# Nanobody substitutions against a carboxymuconolactone decarboxylase-like protein

The target was a carboxymuconolactone decarboxylase-like domain-containing protein from Actinomycetes, possibly just one domain of it: MTGTPPLAQQLTPARLDRDDGYRMLNLLQDNATQQATLPGLETIAPGFADWVVTALFGGTYQRPGLSLRDRQVANLAALTALGGVDPQLTGHVRTSLRAGLSREEIIEVFVHLAPYIGVPKALAGLRVAAAALAEAERP

The starting binder was a 116-residue nanobody: QVQLQESGGGLVQAGGSLRLSCVASGRIDDDTNMVWFRQAPGKERKFVAAILNKSTYYAESVKGRFTISRDNAKNTVHLQMNSLKPEDTAVYYCHSSYPRSPKDYWGKGTQVTVSS

Here is the predicted structure of the unmutated complex.
């Protein structure tokens, strides 16, 4: 009985919680972005915004195994590799600043991705990031 | 309308400690998100620490040195800053928001200066 516990027993699941999801979203995303996105989505697909917020920000973000910062690095990588989701990538660049990544660190993510996802996708991501970072500099 | 007022900033030598306070004019409770941000001269505003419901979150650069806490009876959030470094020099801002609400609130900031 002296061995290391199985890996699954060392991981903490999160309860899925809608209000914790919106609390996390408010930390990571400004009100203007939320107001531009969430009401329109409810009109088109009732309940879907709540599901996304609950599953993501009230779910995976609530797990203690990765920091908010590390989760944002993973998100930037995944969205850039996916492509075709510039609004989401823009939002997650802003979210990464709020989670504590510097502008330089955010750029370095895209530079590092180039050998893994190809230069054209990395350049597309950099263009989105540059625009989002320029907007964030305004008071 | 909620108004936030930060206090406790000042000049301190490296290795020292400061305790920041943020007092809210309206009621705050466990549903209120309370966050500390900081902004160094010429730099963008950065996340420092948050208390969301019962959970706390910290920027990697301050983890282990800073502690956020909430006193709901006094409508106050604190940031205990230990082992201060010159890189911690910034204006520290208190921020509050509520789940699913379009409104958020910022304090005016308090200056923290850490000398070598």
């Amino acid at each position: 009985m002296t061995g290391t516990p199985p890996l699954a027993q060392q991981l903490t699941p999160a309860r899925l919680d809608r209000d914790d999801g919106y609390r996390m979203l408010n930390l990571l995303q400004d009100n203007a972005t939320q107001q531009a996105t969430l009401p329109g989505l409810e009109t088109i697909a009732p309940g879907f915004a709540d599901w996304v917020v609950t599953a993501l920000f009230g779910g995976t973000y609530q797990r203690p195994g990765l920091s908010l910062r590390d989760r944002q690095v993973a998100n930037l990588a995944a969205l850039t590799a996916l492509g075709g989701v510039d609004p989401q990538l823009t939002g997650h660049v802003r979210t990464s600043l709020r989670a504590g990544l510097s502008r330089e660190e955010i750029i370095e993510v895209f530079v590092h991705l180039a050998p893994y996802i190809g230069v054209p996708k990395a350049l597309a991501g950099l263009r989105v990031a540059a625009a989002a970072l320029a907007e964030a500099e305004r008071p | 309308q909620v108004q936030l007022q930060e206090s406790g900033g000042g000049l301190v030598q490296a290795g020292g400690s400061l305790r920041l306070s943020c007092v809210a004019s309206g009621r705050i409770d466990d549903d209120t998100n309370m966050v500390w941000f900081r902004q160094a001269p010429g730099k963008e505003r950065k996340f420092v620490a948050a208390i969301l419901n019962k959970s706390t979150y910290y920027a990697e650069s301050v983890k282990g040195r800073f502690t956020i806490s909430r006193d709901n009876a006094k409508n106050t959030v604190h940031l205990q800053m230990n082992s201060l470094k010159p890189e911690d020099t910034a204006v520290y801002y208190c921020h509050s928001s509520y789940p699913r609400s379009p409104k958020d609130y910022w304090g005016k900031g308090t200056q923290v200066t850490v000398s070598s």

The site was mostly helical, spanning target residues Arg18 to Gln35, Gln62 to Arg69 and Leu97 to Arg103, with short loops among the helices. Nanobody numbering here is sequential and follows no antibody scheme.

All structures and binding effects below came from computation, and none was measured. Each mutant was made from, and compared with, the best design so far, called the working design. At first this was the starting nanobody, which could not be placed reliably on the target.

## Asp31→Leu and Pro102→Val

Asp31→Leu in CDR1 with Pro102→Val in CDR3 ranked worse. The pair removed a charge and a backbone constraint, but neither parent nor mutant had a dependable pose, so contacts could not explain the result.

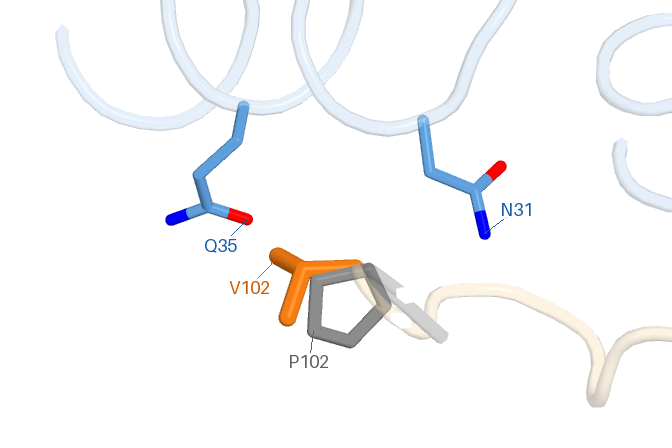
Pro102→Val near target Asn31 and Gln35, with the old side chain gray, the new one orange and target residues blue. Here and below, any dashes link polar atoms that lie close in one sampled model; some don't hold up in repeat predictions, and the text doesn't count them.

## Ser97→Asp

The predicted effect of Ser97→Asp in CDR3 was negative. A small neutral side chain became acidic, and the binder's placement stayed uncertain.

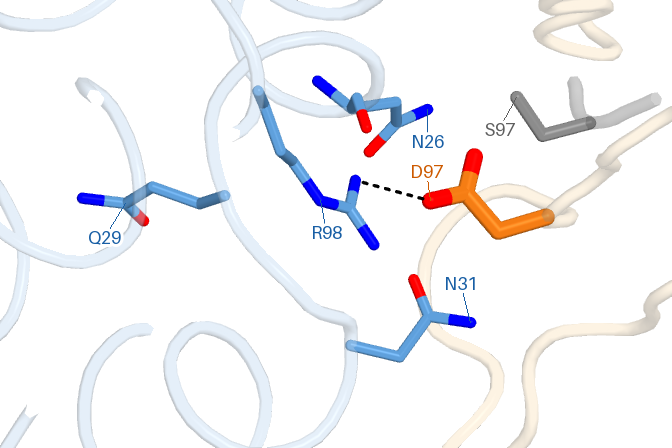
Ser97→Asp with target Asn26, Gln29, Asn31 and Arg98.

## Asn33→His

Asn33→His in CDR1 was expected to reduce affinity. Trading the amide for a bulkier ring gave no trustworthy complex from which to read a cause.

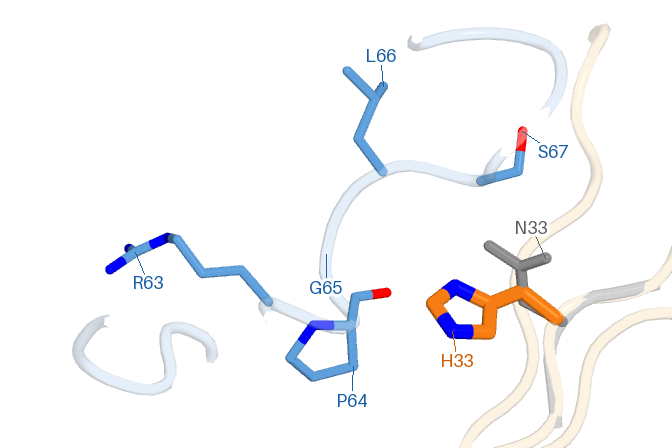
Asn33→His near target Arg63 to Ser67, with the old binder laid onto the new pose.

## Arg100→Tyr

With Arg100→Tyr in CDR3, predicted binding was weaker. An aromatic ring replaced the positive charge, and the interface remained undefined.

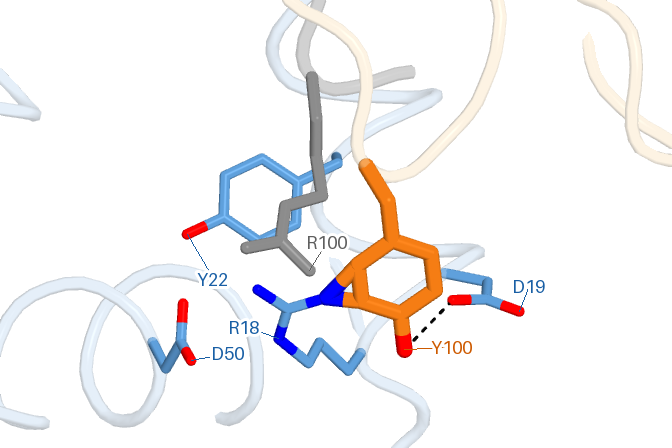
Arg100→Tyr with target Arg18, Asp19, Tyr22 and Asp50.

## Arg100→Asp

Arg100→Asp also ranked worse, again without a reliable pose. Both replacements removed the positive charge, suggesting that it was useful, and the starting sequence remained the working design.

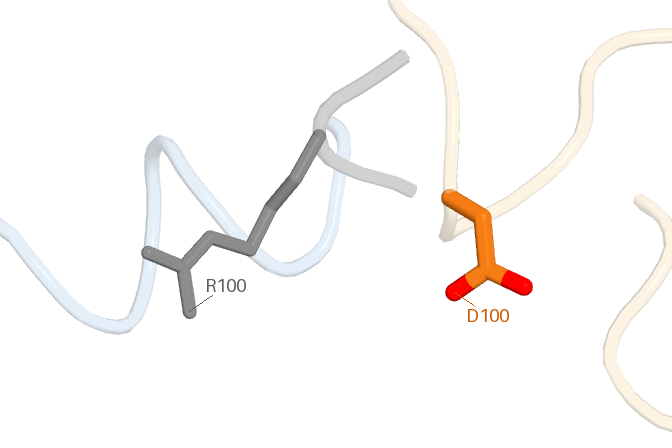
Arg100→Asp, with the old binder laid onto the new pose and no target residue near enough to draw.

## Ser55→Lys

Ser55→Lys in CDR2 made the nanobody far more likely to bind, by the model. A well-defined complex appeared, with Lys55 hydrogen-bonding to target Gln62. Lysine's length probably let it reach a partner that serine could not, and its charge suited the nearby target Asp20. This mutant became the working design.

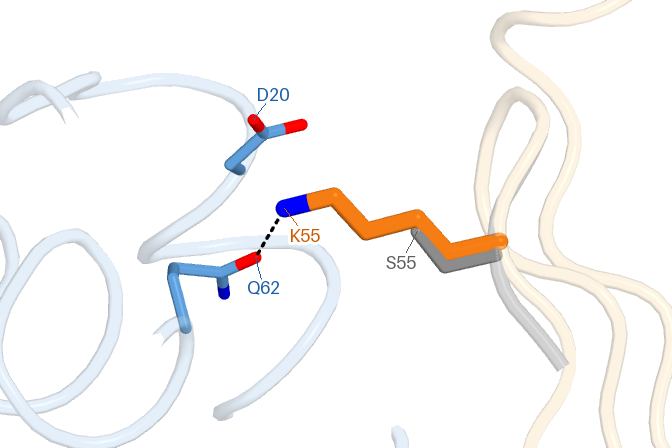
Ser55→Lys with target Asp20 and Gln62.

## Pro99→Val

Pro99→Val in CDR3 left predicted binding essentially unchanged. Proline had rested against target Arg23, while valine also touched Asp19 and Tyr22. Binder Glu44 gained a hydrogen bond to the backbone of target Arg103. The added contacts brought no net benefit, and proline stayed.

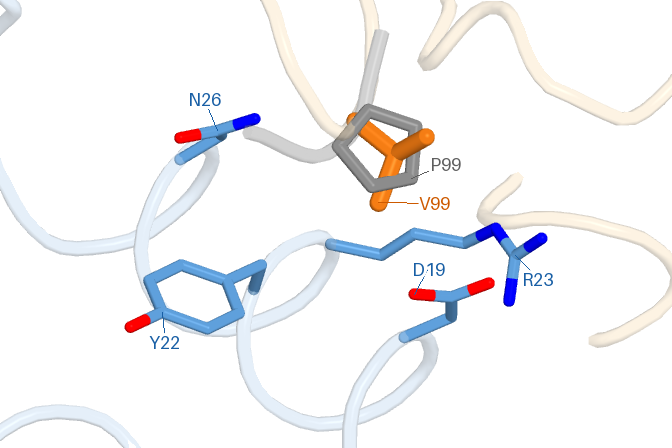
Pro99→Val with target Asp19, Tyr22, Arg23 and Asn26.

## Pro99→Asp

Pro99→Asp was expected to reduce affinity. Aspartate kept the contact with target Arg23 and added a salt bridge to it. However, binder Asp31 lost its own bridge to Arg23, binder Asn33 lost a hydrogen bond to that residue's backbone, and binder Leu52 left target Met24. The new acid seemed to compete for the arginine at its neighbours' expense.

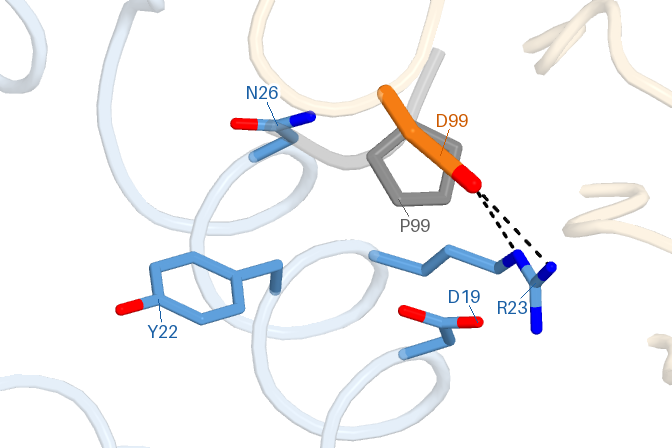
Pro99→Asp with target Asp19, Tyr22, Arg23 and Asn26.

## Asp31→Asn and Ala50→Arg

Asp31→Asn in CDR1 with Ala50→Arg in CDR2 ranked far worse, and the pose became unreliable. Asp31 had formed a salt bridge with target Arg23, and Ala50 had sat against target Leu27. Either neutralizing the acid or pushing a long, charged side chain against a leucine could have been responsible.

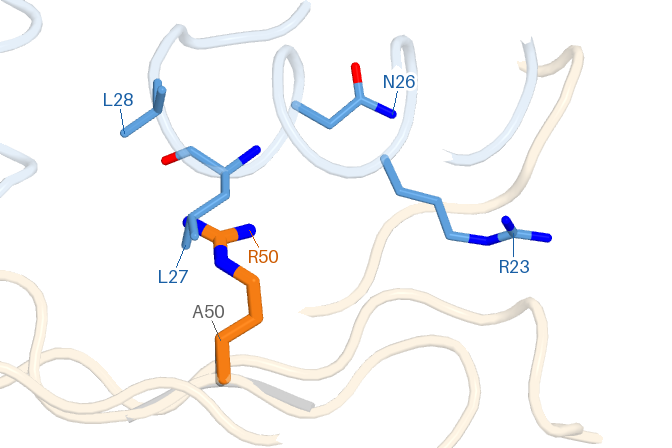
Ala50→Arg with target Arg23, Asn26, Leu27 and Leu28, the mutant laid onto the earlier pose.

## Asn53→Trp

Predicted binding was weaker with Asn53→Trp in CDR2. Tryptophan lay against target Arg23, as asparagine had, while binder Pro102 lost contact with target Gln35. The large ring found no new partner, though the contacts did not clearly explain the decline.

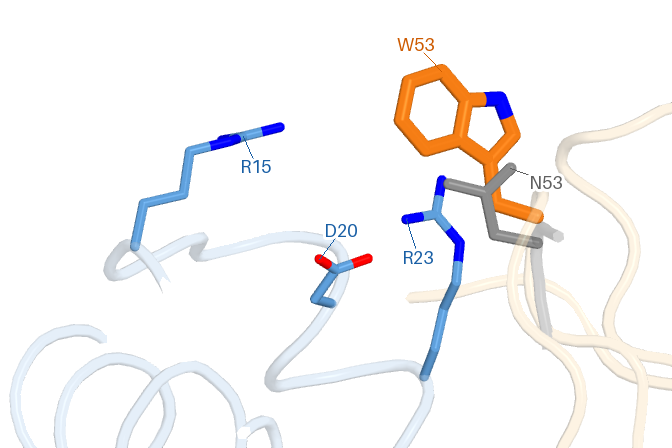
Asn53→Trp with target Arg15, Asp20 and Arg23.

## Asp104→Glu

Asp104→Glu in CDR3 was expected to enhance affinity. Aspartate had only leaned against target Asn31. Glutamate hydrogen-bonded to that residue's backbone, touched target Asp30 and formed a salt bridge with target Arg98. One extra methylene apparently brought the same charge within reach of polar partners, outweighing the loss of binder Pro102's contact with target Gln35. Glu104 joined Lys55 in the working design.

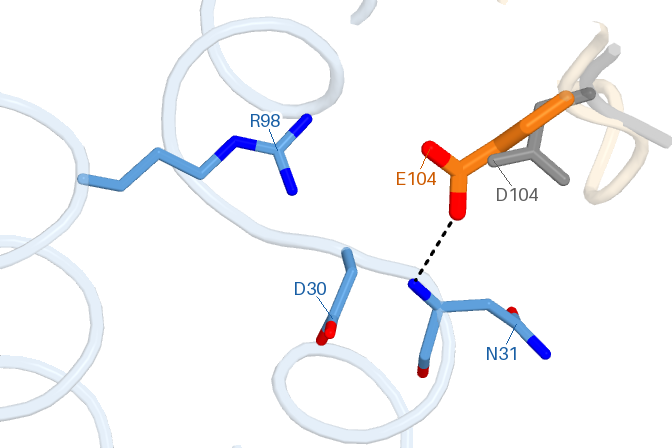
Asp104→Glu with target Asp30, Asn31 and Arg98.

## Asn33→Arg and Arg100→Gly

The predicted effect of Asn33→Arg with Arg100→Gly was strongly negative, leaving no credible pose. Asn33 had touched target Arg23 and hydrogen-bonded to its backbone, so arginine there risked charge repulsion. Binder Arg100 had bridged to target Asp19 and lain against Tyr22 and the like-charged Arg18, contacts that a glycine has no side chain to make. The two effects could not be separated.

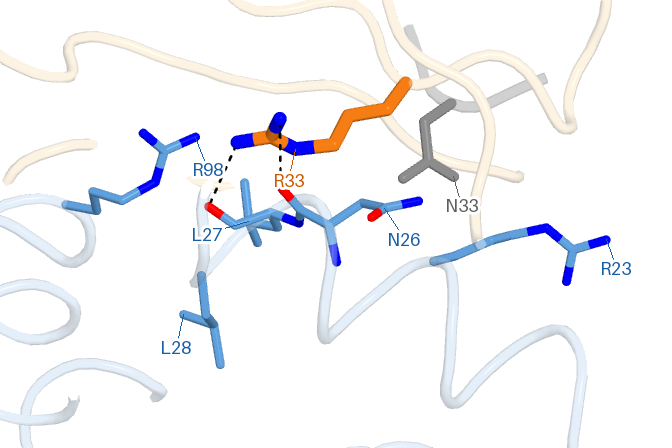
Asn33→Arg with target Arg23, Asn26, Leu27, Leu28 and Arg98.

## Leu52→Tyr

Leu52→Tyr in CDR2 made binding much less likely, by the model. Leucine had nestled among target Arg23, Met24 and Leu27, whereas the tyrosine mutant could not be placed with confidence. This largely nonpolar patch probably could not accommodate a longer, rigid ring with a hydroxyl tip.

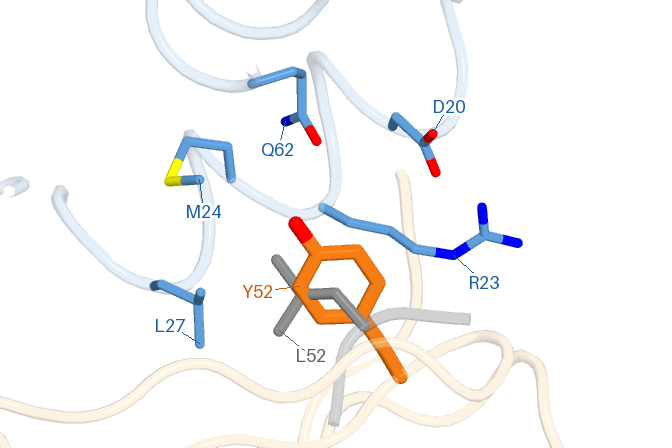
Leu52→Tyr with target Asp20, Arg23, Met24, Leu27 and Gln62.

## Tyr57→Leu and Tyr98→Val

Tyr57→Leu in CDR2 with Tyr98→Val in CDR3 ranked about the same. Tyr57 had contacted target Met24 and Leu68 and hydrogen-bonded to Gln62, while leucine only grazed Met24 and Leu27. Valine at 98 kept the backbone hydrogen bond to target Asn26. Either both rings were dispensable or opposing effects cancelled, and neither substitution was kept.

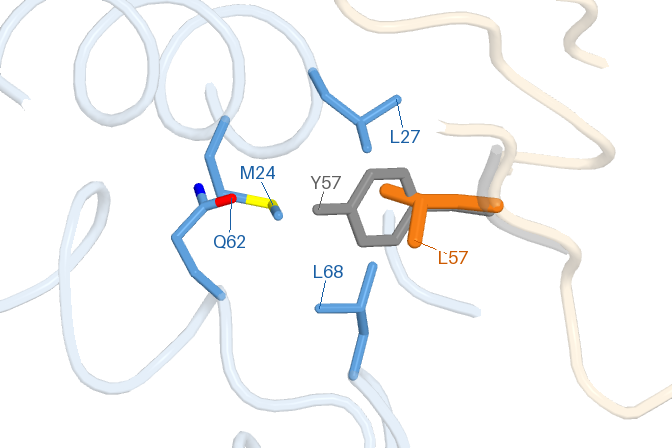
Tyr57→Leu with target Met24, Leu27, Gln62 and Leu68.

## Tyr98→His and Pro99→Gly

With Tyr98→His and Pro99→Gly together, predicted binding was stronger. The backbone hydrogen bond to target Asn26 moved from position 98 to Gly99, leaving His98 just brushing Asn26, and proline's contacts with target Asp19 and Arg23 disappeared. Binder Arg100 gained a salt bridge with target Asp50 and binder Pro102 met Asn26, while binder Glu60 left target Ser67.

CDR3 appeared to have resettled, although neither substitution could be credited alone. Both entered the working design.

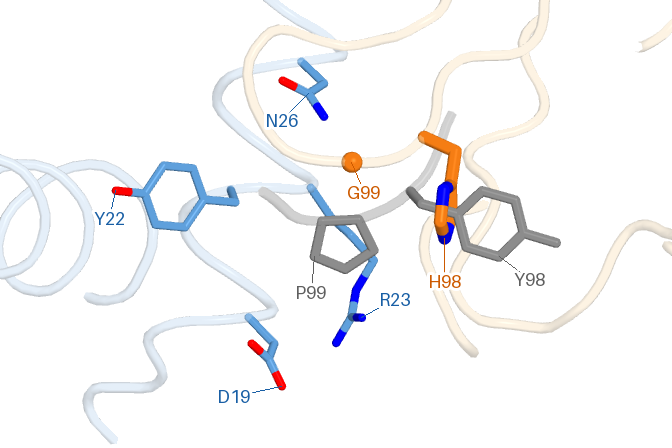
Tyr98→His and Pro99→Gly with target Asp19, Tyr22, Arg23 and Asn26.

## Asn33→His and Ser97→Phe

Asn33→His with Ser97→Phe was expected to reduce affinity sharply, and no dependable pose remained. Asn33 had been holding the backbone of target Arg23, and Ser97 had lightly touched target Asn26. Two rings may have crowded this face of the helix. His33 had already ranked worse alone in the starting sequence, but Phe97's share was unknown.

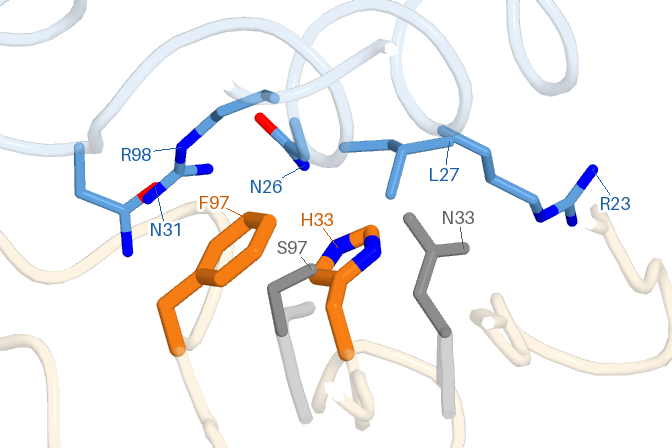
Asn33→His and Ser97→Phe with target Arg23, Asn26, Leu27, Asn31 and Arg98.

## Asn33→Asp and Gly99→Pro

The predicted effect of Asn33→Asp with Gly99→Pro was positive. Asp33 stayed against target Arg23 but exchanged the backbone hydrogen bond for a salt bridge. The restored Pro99 gave up glycine's bond to target Asn26 and again contacted Asp19 and Arg23.

Elsewhere, binder Lys46 and Phe47 gained hydrogen bonds to the backbones of target Leu101 and Arg98 respectively, and binder Asn53 gained one to target Asp20. Contacts were lost between binder Glu44 and target Arg103, binder Ala50 and target Leu27, and binder Arg100 and target Tyr22.

Adding charge without bulk beside Arg23 was a plausible cause, but it was never tested alone. Both substitutions were carried forward.

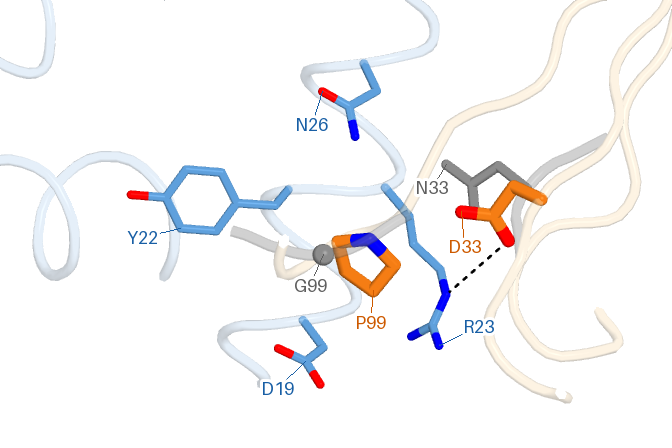
Asn33→Asp and Gly99→Pro with target Asp19, Tyr22, Arg23 and Asn26, the old binder laid onto the new pose.

## Asp33→Glu and Pro99→Gln

Asp33→Glu with Pro99→Gln ranked far worse, and the complex lost its definition. Asp33 had bridged to target Arg23, while Pro99 had lain against Arg23 and Asp19. Both replacements were longer and more flexible, so crowding around the arginine was possible, though either might have caused the loss. The working design was retained.

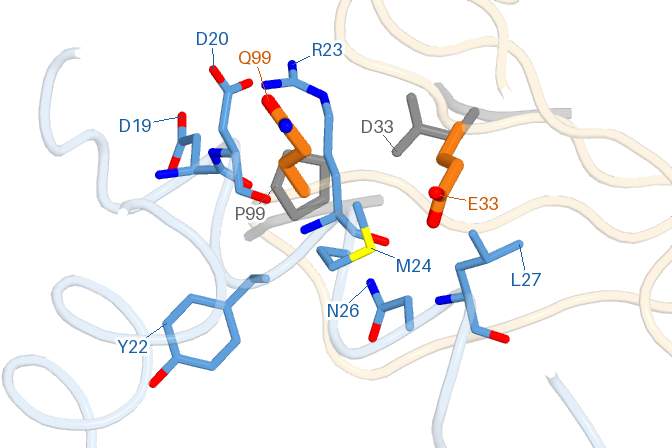
Asp33→Glu and Pro99→Gln with target Asp19, Asp20, Arg23 and their neighbours, the mutant laid onto the earlier pose.

## The final design and what the target wants

The best design overall carried Asn33→Asp, Ser55→Lys, Tyr98→His and Asp104→Glu, with Pro99 restored: QVQLQESGGGLVQAGGSLRLSCVASGRIDDDTDMVWFRQAPGKERKFVAAILNKKTYYAESVKGRFTISRDNAKNTVHLQMNSLKPEDTAVYYCHSSHPRSPKEYWGKGTQVTVSS

It ranked far better than the start and had a confidently predicted interface.

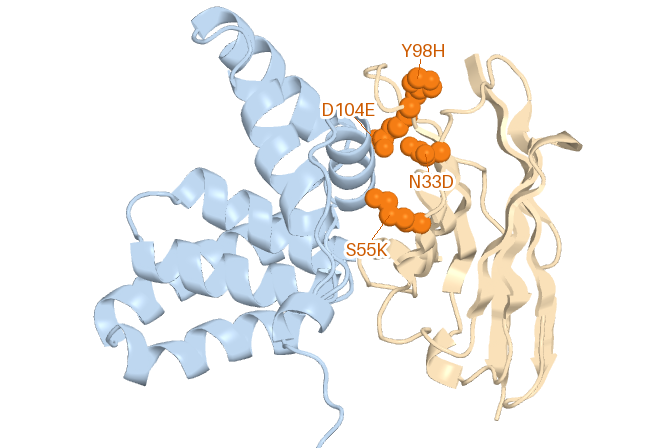
The final complex, with the target pale blue, the binder pale orange and side chains that differ from the start as orange spheres.

The predictions favored an interface centred on target Arg23, with short acids at binder positions 31 and 33 forming salt bridges and Pro99 alongside. The neighbouring target acids called for positive partners: Arg100 for Asp19, and Lys55 for both Asp20 and a hydrogen bond to Gln62. Lysine at 55 gave the largest predicted gain. Binder Asn53 supplied a modest polar side chain that also bonded to Asp20.

Target Met24 and Leu27 suited nonpolar partners, above all binder Leu52, supported by Val35, Phe47 and the possibly replaceable Tyr57. At position 104, glutamate was favored over aspartate, and it kept its bond to the backbone of target Asn31, although its bridge to Arg98 did not persist. Position 98 held target Asn26 through its backbone, as tyrosine, valine or histidine. The framework also contributed, with binder Glu44 bridging to target Arg103, and Lys46 and Phe47 bonding to the target backbone between Leu97 and Leu101.

The predictions argued against large rings at 52 and 53, histidine at 33, aspartate at 97 or 99, and replacing Arg100. Evidence against long side chains at 33 and 50, or phenylalanine at 97, came only from paired substitutions. Overall, the model favored matched charges of suitable length around a snug nonpolar centre, and extra contacts did not by themselves improve a design.